Antibody variants against a Bacteroidales single-stranded DNA-binding protein

The target is a single-stranded DNA-binding protein from Bacteroidales, possibly one domain of it: MKAMNNFTISGFVVNDAKVKNFEKASVARFGLSFRTTEKKGDQKVKKSSILDMETWIKKDDTATIDMLKKGTLIKVEGFFKADSYTKDGKEVHKTVFAVTKIEIIETKAPKVA

The starting antibody Fv, numbered sequentially along each chain, is: VH: QVQLQESGPGLVKPSETLSLTCTVSGFSVSDYLLHWVRQAPGKGLEWLGVIYGDVGEFYNTPFTSRLTISVDTSKNQFSLKLSSVTAADTAVYYCARSQRGYFSHWGQGTLVTVSS VL: EIVLTQSPDFQSVTPKEKVTITCRASQSVGSYLHWYQQKPDQSPKLLIKHASTLNSGIPSRFSGSGSGTDFTLTINSLEAEDAATYYCQQSYGAPRTFGQGTKLEIK

Here is the predicted structure of the unmutated complex.
């Protein structure tokens, strides 16, 4: 049995992805705005939240960067990672949402025969 | 046939909330990107924001603190609320459906005047 | 925010003339640029999608061209009914933005 560590989520990109270049690859970081509906007793409460996401890309992958423009509606798949680093002498733990697949959500359109 | 129709009060007092409804037919409000766009008298078009079913909404930056777009699937409607209005919010308000980035269908528009 | 600047703001034209309206984007928008016609007291009407694709039901005298930052709407042999204001709109990013408009009048 394969270990399960996956997420699938849709939402709007809140700002153009910020790209940091490394020797052999780049990382694009972006925020994704999404809604959840939570049930409290008989009430449904809708809440919008932002998740910070990252995706590793080939250098100069303009196609992926173009998908990650502010206001783009996307579906993303990925997995969770845990990062640790030291700040002011204390270890800080951070959950990373590592995106592996990005699709622009297209609305329904008439098919042309 | 795809149709969109705006409705709501044509006159709103300063500092109050502008509230409009778009009733759609020929499609479900949950299946398409649905937008509000406005046009001040004699001026150009200004995009306000978009909603996609229960997935989420996205607002133009100047409006993020004042604008709420929501859907009502049972009535096949989506709505706009703009709080703390001023005379600068006087405009014709359009609801629109987009497809692949362009606005393929528009309502007829409704004039909202902000005046005391 | 991507700013779209149209030229000219206003043009008085004679029927049967060729009319050219330009739209310049402040950064590349690829081909995600669309054109609308708006007559007084009416909602905008889609003319051209994705720079150059004529929308269904639009007369063939309308055409669009360009990519990146420079785009053109052309009306070959203007008709009286083409008197209107024309807007470009980009969908490359958010906010969605429109040009300031180009008003065409008939002489």
């Amino acid at each position: 049995m394969k270990a399960m560590n996956n997420f699938t989520i849709s939402g709007f990109v809140v700002n153009d992805a910020k790209v940091k270049n490394f020797e052999k690859a780049s990382v694009a970081r972006f925020g994704l705005s999404f809604r959840t509906t939570e049930k409290k007793g008989d009430q449904k409460v809708k809440k919008s939240s932002i998740l910070d996401m990252e995706t590793w890309i080939k250098k100069d992958d303009t196609a992926t960067i173009d998908m990650l423009k502010k206001g783009t509606l996307i579906k993303v798949e990925g997995f969770f990672k845990a990062d640790s680093y030291t700040k002011d002498g204390k270890e800080v733990h951070k959950t990373v949402f590592a995106v592996t697949k990005i699709e622009i959500i297209e609305t329904k359109a008439p098919k042309v025969a | 046939q795809v149709q969109l129709q705006e409705s709501g009060p044509g006159l709103v007092k300063p500092s109050e909330t502008l509230s409009l409804t778009c009733t759609v037919s020929g499609f479900s409000v949950s299946d398409y990107l649905l937008h509000w766009v406005r046009q001040a008298p004699g001026k150009g078009l200004e995009w306000l924001g978009v909603i996609y079913g229960d997935v989420g909404e996205f607002y133009n930056t100047p409006f993020t603190s004042r604008l709420t777009i929501s859907v009502d699937t049972s009535k096949n409607q989506f709505s706009l609320k703009l709080s703390s209005v001023t005379a600068a919010d006087t405009a014709v308000y359009y609801c629109a459906r987009s497809q692949r980035g362009y606005f393929s269908h528009w309502g007829q528009g409704t004039l909202v005047t902000v005046s005391s | 925010e991507i700013v779209l600047t149209q030229s000219p703001d206003f043009q008085s034209v004679t029927p049967k003339e060729k009319v050219t309206i330009t739209c310049r984007a402040s950064q590349s928008v690829g081909s995600y640029l669309h054109w609308y016609q708006q007559k007084p007291d009416q909602s905008p009407k889609l003319l051209i999608k994705h720079a150059s694709t004529l929308n269904s039901g639009i007369p063939s005298r309308f055409s669009g061209s360009g990519s990146g930052t420079d785009f053109t709407l052309t009306i070959n042999s203007l008709e009286a009914e083409d008197a209107a204001t024309y807007y470009c709109q980009q969908s490359y990013g958010a906010p969605r933005t429109f040009g300031q408009g180009t008003k065409l009048e008939i002489k």

All structures here are computed, and every verdict on binding is a prediction from a modeled interface rather than a measurement.

The first trial is heavy G101K + light G93M. Heavy Gly101, in CDR-H3, has no lasting contact, while light Gly93, in CDR-L3, grazes target Lys70. Predicted affinity rises sharply, and this variant becomes the baseline. Heavy Lys101 rests against target Ile104 and light Met93 against target Lys69, although heavy Glu57 loses a hydrogen bond to target Ser48. The longer side chains probably reach surface that glycine cannot, but the credit belongs to the pair.

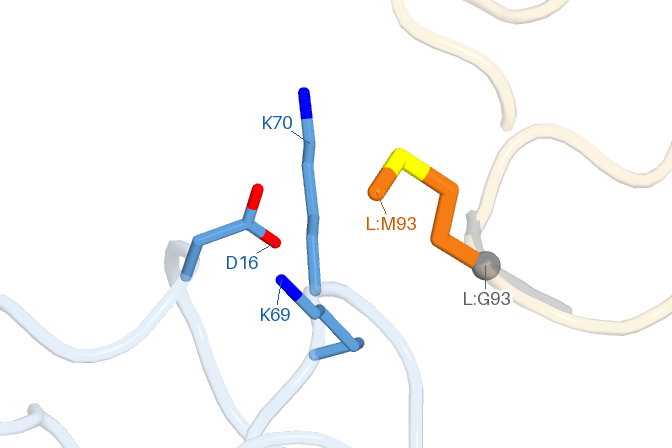
Light G93M is shown with the old residue in gray, the new side chain in orange, and target Asp16, Lys69 and Lys70 in blue. These views use one predicted model apiece and draw its polar contacts as dashes; the text counts only contacts that most of the models share.

Heavy K101L replaces the lysine lying against target Ile104. Computed binding goes down, so lysine stays. Leucine finds no steady partner, and light Tyr92 stops packing against target Asp66. Gains elsewhere, including contacts with target Thr107, do not compensate. The position seems to need lysine's reach or charged tip more than hydrophobic bulk.

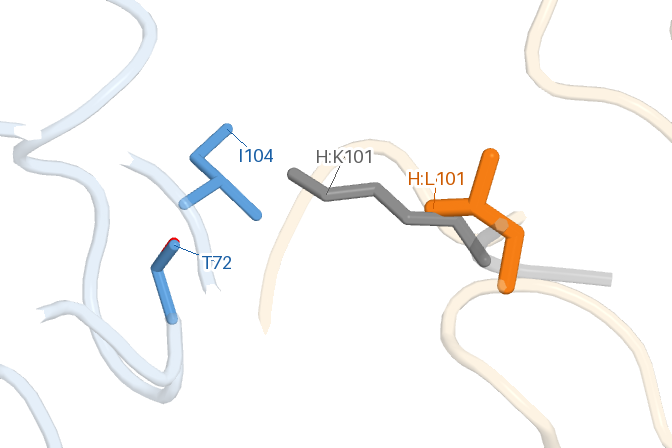
Heavy K101L is shown with target Thr72 and Ile104.

Light Y92F + M93S alters neighbors in CDR-L3. Light Tyr92 hydrogen-bonds to target Asp66 and packs against both it and target Lys69, which light Met93 also touches. The pair comes out ahead in the prediction and is kept. Light Phe92 preserves the ring packing without the hydroxyl, and light Ser93 hydrogen-bonds to target Asp16. A small donor plausibly suits that carboxylate, though neither change is tested alone.

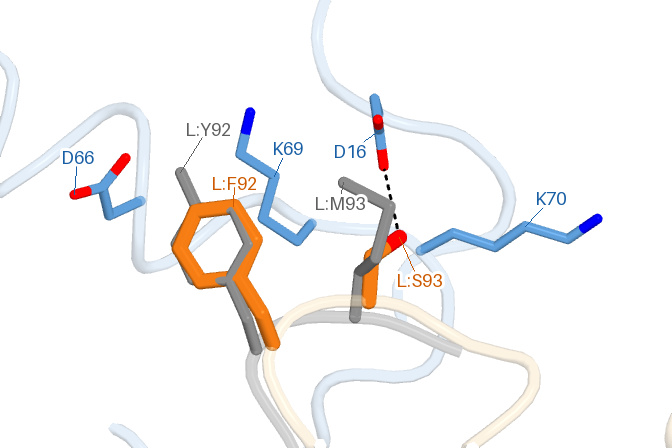
Light Y92F + M93S appears with target Asp16, Asp66, Lys69 and Lys70.

Heavy Y32T shrinks a CDR-H1 residue that leans on target Thr107. Predicted affinity rises, and threonine joins the baseline. It keeps that contact while hydrogen bonds form around it: heavy Leu33 and Ser98 make backbone bonds with target Thr107, and heavy Arg97 bonds to the backbone of target Lys108. The smaller side chain probably lets this loop near the target's C-terminus settle closer to the heavy chain.

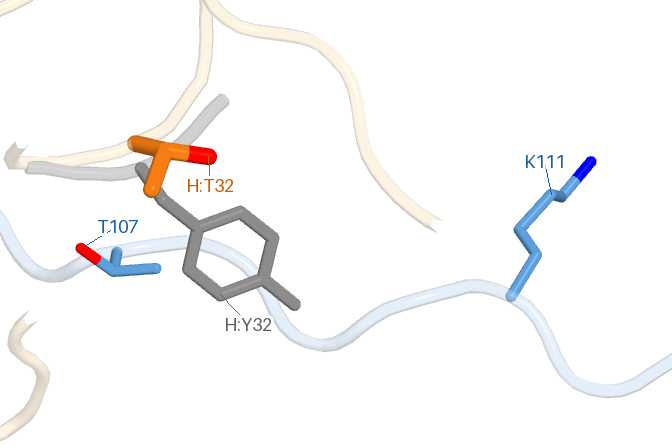
Heavy Y32T is drawn with target Thr107 and Lys111.

Light A94S adds a hydroxyl to an alanine that sits against target Lys70 and shares a main-chain hydrogen bond with it. The variant comes out behind in the prediction and is dropped. Serine keeps both interactions, but light Ser93 loses its bond to target Asp16, and heavy Lys101 loses one it now makes to target Thr72 in the baseline. The hydroxyl may nudge the loop enough to disturb its neighbors.

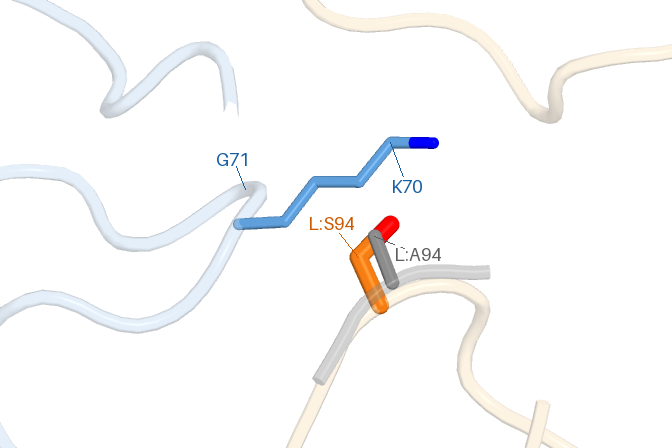
Light A94S is shown beside target Lys70 and Gly71.

Heavy D54Y + F58H changes CDR-H2, where the aspartate forms salt bridges with target Arg35 and Lys46 and the phenylalanine covers target Phe12, Lys70 and Gly71. Computed binding goes down steeply, and the baseline stands. The variant cannot be placed reliably on the target, so its contacts are unknown. Removing a complementary charge and making a packing ring more polar could both contribute.

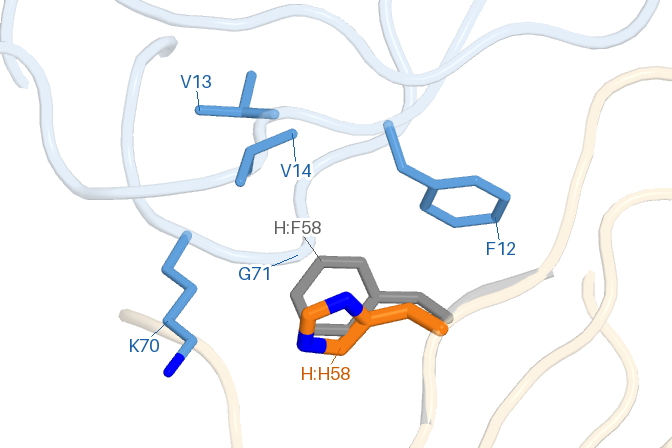
Heavy F58H is overlaid on the baseline pose near target Phe12, Lys70 and Gly71.

Heavy V55N swaps a CDR-H2 valine that touches target Ser10 and pairs its backbone with that of target Arg35. Predicted affinity is about the same, and valine is retained. Asparagine only brushes those residues, which suggests that valine's contacts contribute little.

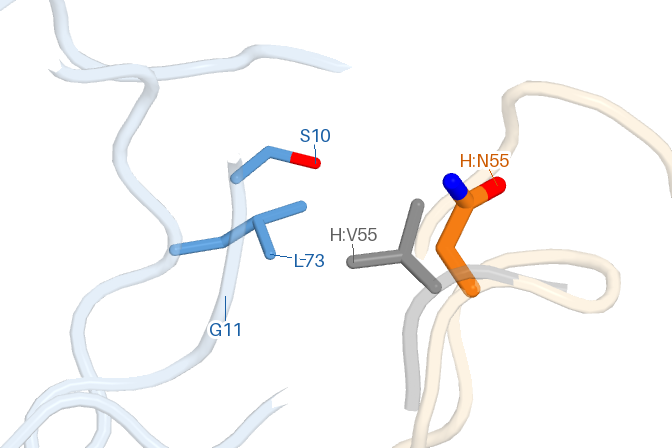
Heavy V55N appears with target Ser10, Gly11 and Leu73.

Light S31Y + A94G enlarges a CDR-L1 serine with no regular target contact and removes the methyl group resting on target Lys70. Predicted affinity falls a long way, so neither change is kept. Light Tyr31 still does not engage the target. Light Gly94 retains the backbone bond but loses the packing, and heavy Lys101 lets go of target Thr72. Lost packing and a looser loop are plausible causes, though an indirect cost from the tyrosine cannot be excluded.

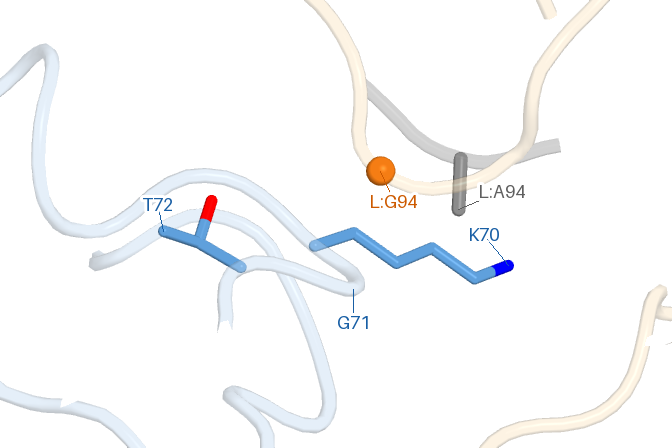
Light A94G is drawn with target Lys70, Gly71 and Thr72.

Heavy T32D + D54L puts an acid in place of the threonine on target Thr107 and removes the acid bridging target Arg35 and Lys46. This pair comes out behind in the prediction and is set aside. Heavy Asp32 still meets target Thr107, but heavy Leu54 merely skims target Arg35. Heavy Arg100 gains packing against target Glu106, while the bond to target Thr72 disappears. The missing salt bridges are the likeliest cost, since leucine offers those basic residues no countercharge.

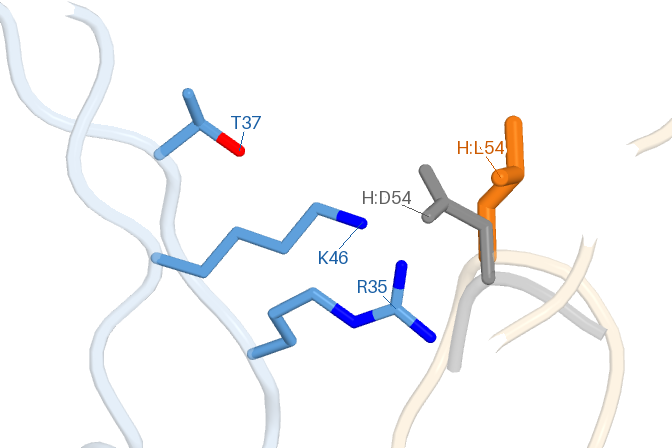
Heavy D54L is shown with target Arg35, Thr37 and Lys46.

Heavy Y52E + D54I replaces the same bridging aspartate along with a CDR-H2 tyrosine lying across target Leu73 and Ile105. Computed binding goes down by a wide margin, leaving the baseline as it is. The modeled complex is too uncertain to read contacts from. Chemically, both changes look mismatched, with a charge facing aliphatic residues and a hydrocarbon facing basic ones.

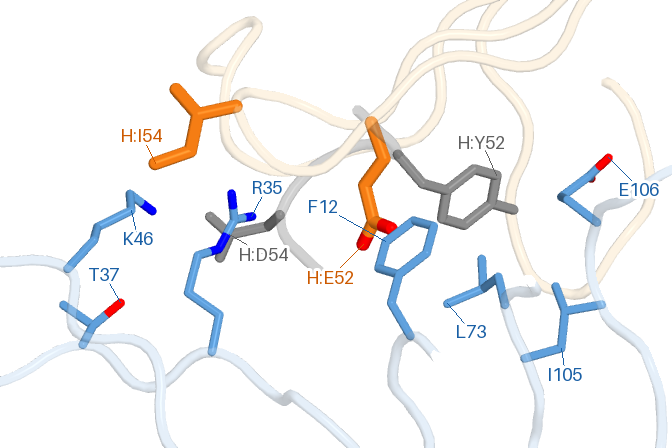
Heavy Y52E + D54I appears with target Arg35, Lys46, Leu73 and Ile105.

In heavy D31E + K101T, the outgoing CDR-H1 aspartate packs against target Lys108 and shares a backbone bond with it, while the lysine hydrogen-bonds to target Thr72. Predicted affinity falls, and both changes are discarded. Heavy Glu31 only grazes target Thr107, and heavy Thr101 holds no contact. Heavy Leu33 and Ser98 lose their backbone bonds with target Thr107, although heavy Thr32 trades packing for a hydrogen bond there and other contacts appear. Threonine is probably too short to stand in for lysine, and the target loop may also shift.

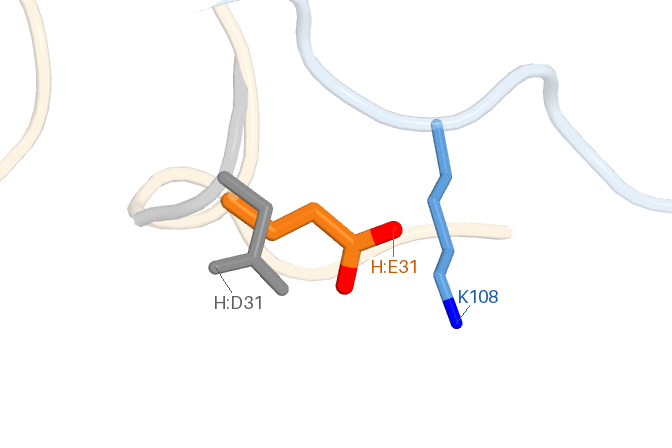
Heavy D31E is drawn beside target Lys108.

Heavy T32Y + E57D restores tyrosine at the position touching target Thr107 and shortens a CDR-H2 glutamate salt-bridged to target Arg35. Computed binding goes down, and the baseline holds. Heavy Asp57 keeps the bridge. Heavy Tyr32 still packs and adds a bond to the backbone of target Lys108, but heavy Leu33, Arg97 and Lys101 lose their hydrogen bonds. Since threonine alone outranked tyrosine earlier, the reversal could be explanation enough.

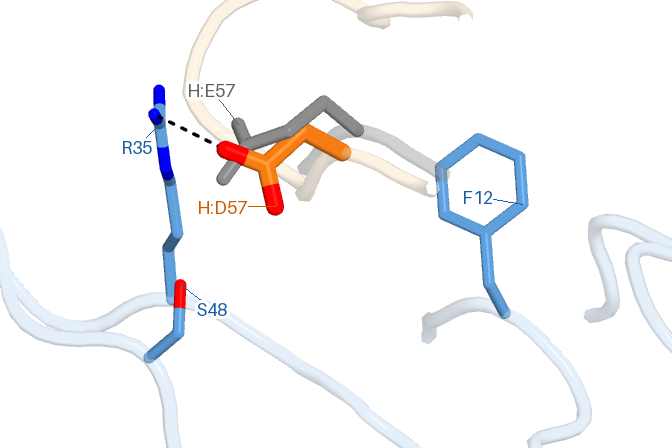
Heavy E57D is shown with target Phe12, Arg35 and Ser48.

Heavy T32Y + Q99E changes a CDR-H1 threonine and a CDR-H3 glutamine that both rest on target Thr107. The variant comes out behind in the prediction and is not carried forward. Heavy Glu99 makes only glancing contact with target Thr107 and Lys108, and the same hydrogen bonds are gained and lost as in the previous trial. That repetition points toward the tyrosine and leaves the glutamate's own effect unclear.

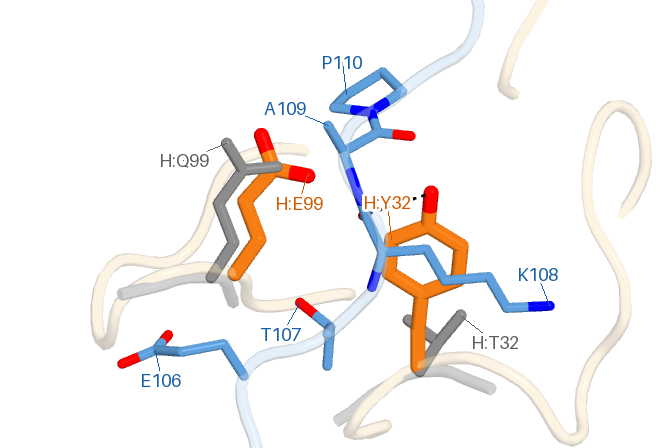
Heavy T32Y + Q99E appears with the target stretch from Glu106 to Pro110.

Heavy S98T adds a methyl group to a CDR-H3 serine whose backbone bonds to target Thr107. Computed binding holds roughly level, so serine remains. The bond survives, as might be expected of a main-chain interaction. Heavy Lys101 loses its bond to target Thr72, which suggests that this loss alone does not explain the setbacks in other trials.

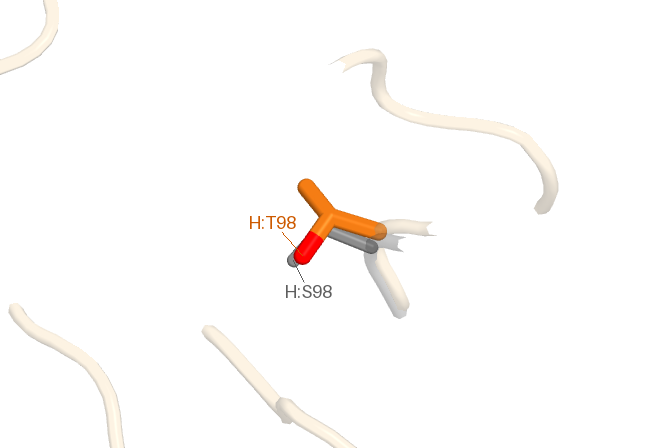
Heavy S98T is shown with no target residue near enough to draw.

Heavy F58R + K101Y replaces the ring covering target Phe12, Lys70 and Gly71 and the lysine bonded to target Thr72. Predicted affinity falls sharply, and the pair is rejected. No dependable bound arrangement emerges. Arginine may fit poorly beside an aromatic ring and another positive charge, and tyrosine lacks lysine's flexible amine, but their effects cannot be separated.

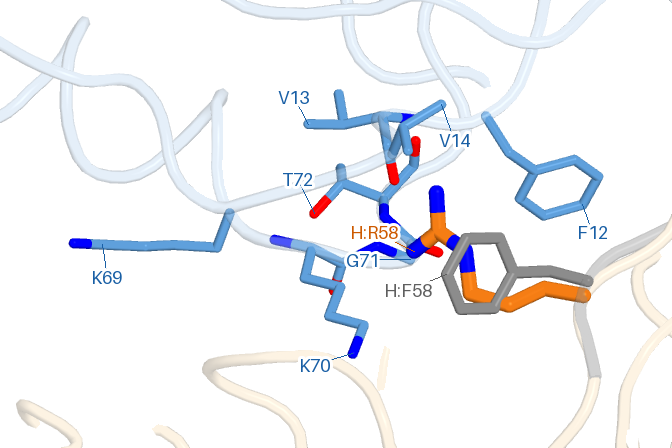
Heavy F58R is overlaid on the baseline pose with target Phe12, Lys70, Gly71 and their neighbors.

Heavy Y52L + R97N removes the ring on target Leu73 and Ile105 and a CDR-H3 arginine that lies along target Thr107 and bonds to the backbone of target Lys108. The variant comes out far behind in the prediction, and neither change is adopted. Heavy Leu52 touches target Thr107 instead, while heavy Asn97 has no stable contact. Heavy Thr32 and Leu33 also lose contacts, and new bonds to target Arg35 and Lys70 do not make up the difference. Together, the shorter side chains seem to loosen the hold on the target's C-terminal loop.

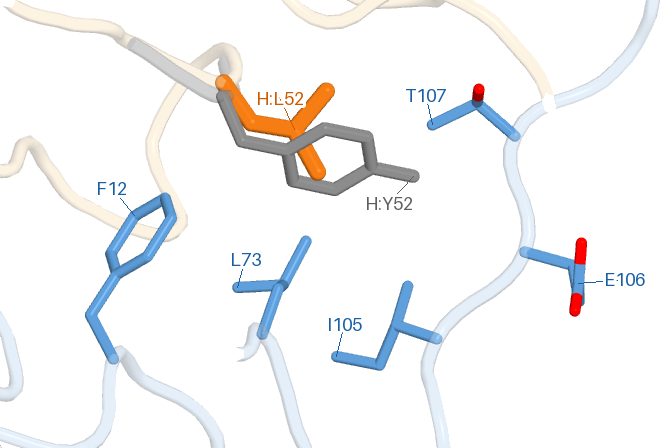
Heavy Y52L is drawn with target Phe12, Leu73, Ile105 and Thr107.

The best design of the series carries heavy Y32T + G101K and light Y92F + G93S: VH: QVQLQESGPGLVKPSETLSLTCTVSGFSVSDTLLHWVRQAPGKGLEWLGVIYGDVGEFYNTPFTSRLTISVDTSKNQFSLKLSSVTAADTAVYYCARSQRKYFSHWGQGTLVTVSS VL: EIVLTQSPDFQSVTPKEKVTITCRASQSVGSYLHWYQQKPDQSPKLLIKHASTLNSGIPSRFSGSGSGTDFTLTINSLEAEDAATYYCQQSFSAPRTFGQGTKLEIK

Its predicted affinity is far above that of the start, and its interface is modeled with moderate confidence.

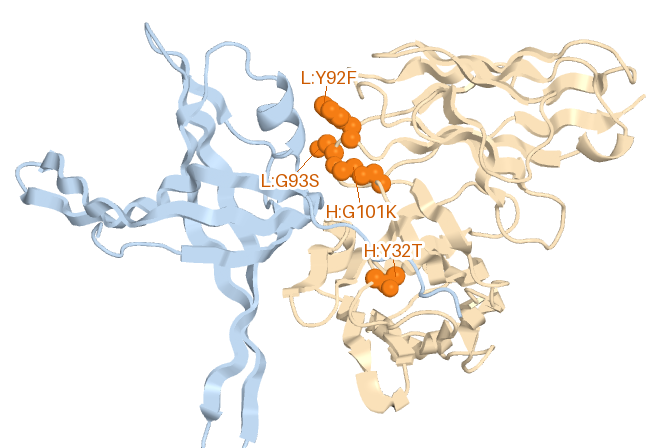
The whole final complex shows the target in pale blue, the binder in pale orange, and side chains that differ from the start as orange spheres.

For this target, the predictions favor a CDR-H2 that combines acids with aromatic rings. Heavy Asp54 and Glu57 meet target Arg35, with the aspartate also reaching target Lys46. Heavy Tyr52 covers target Leu73 and Ile105, and heavy Phe58 joins heavy Leu33 and Val50 around target Phe12. Along target Thr107 and Lys108, they favor a compact threonine at heavy 32, with heavy Arg97 and nearby backbone groups supplying hydrogen bonds. Heavy 101 does best with a long, flexible lysine. In CDR-L3, the preferred combination is a ring at light 92, a small hydrogen-bond donor at light 93 and alanine at light 94.

The single changes argue against tyrosine at heavy 32, leucine at heavy 101 and serine at light 94. Losing the acid at heavy 54, replacing heavy Tyr52, Phe58 or Arg97, or putting glycine at light 94 also accompanies lower predicted affinity, though that evidence comes only from paired changes. Asparagine at heavy 55 and threonine at heavy 98 are tolerated but bring no computed gain.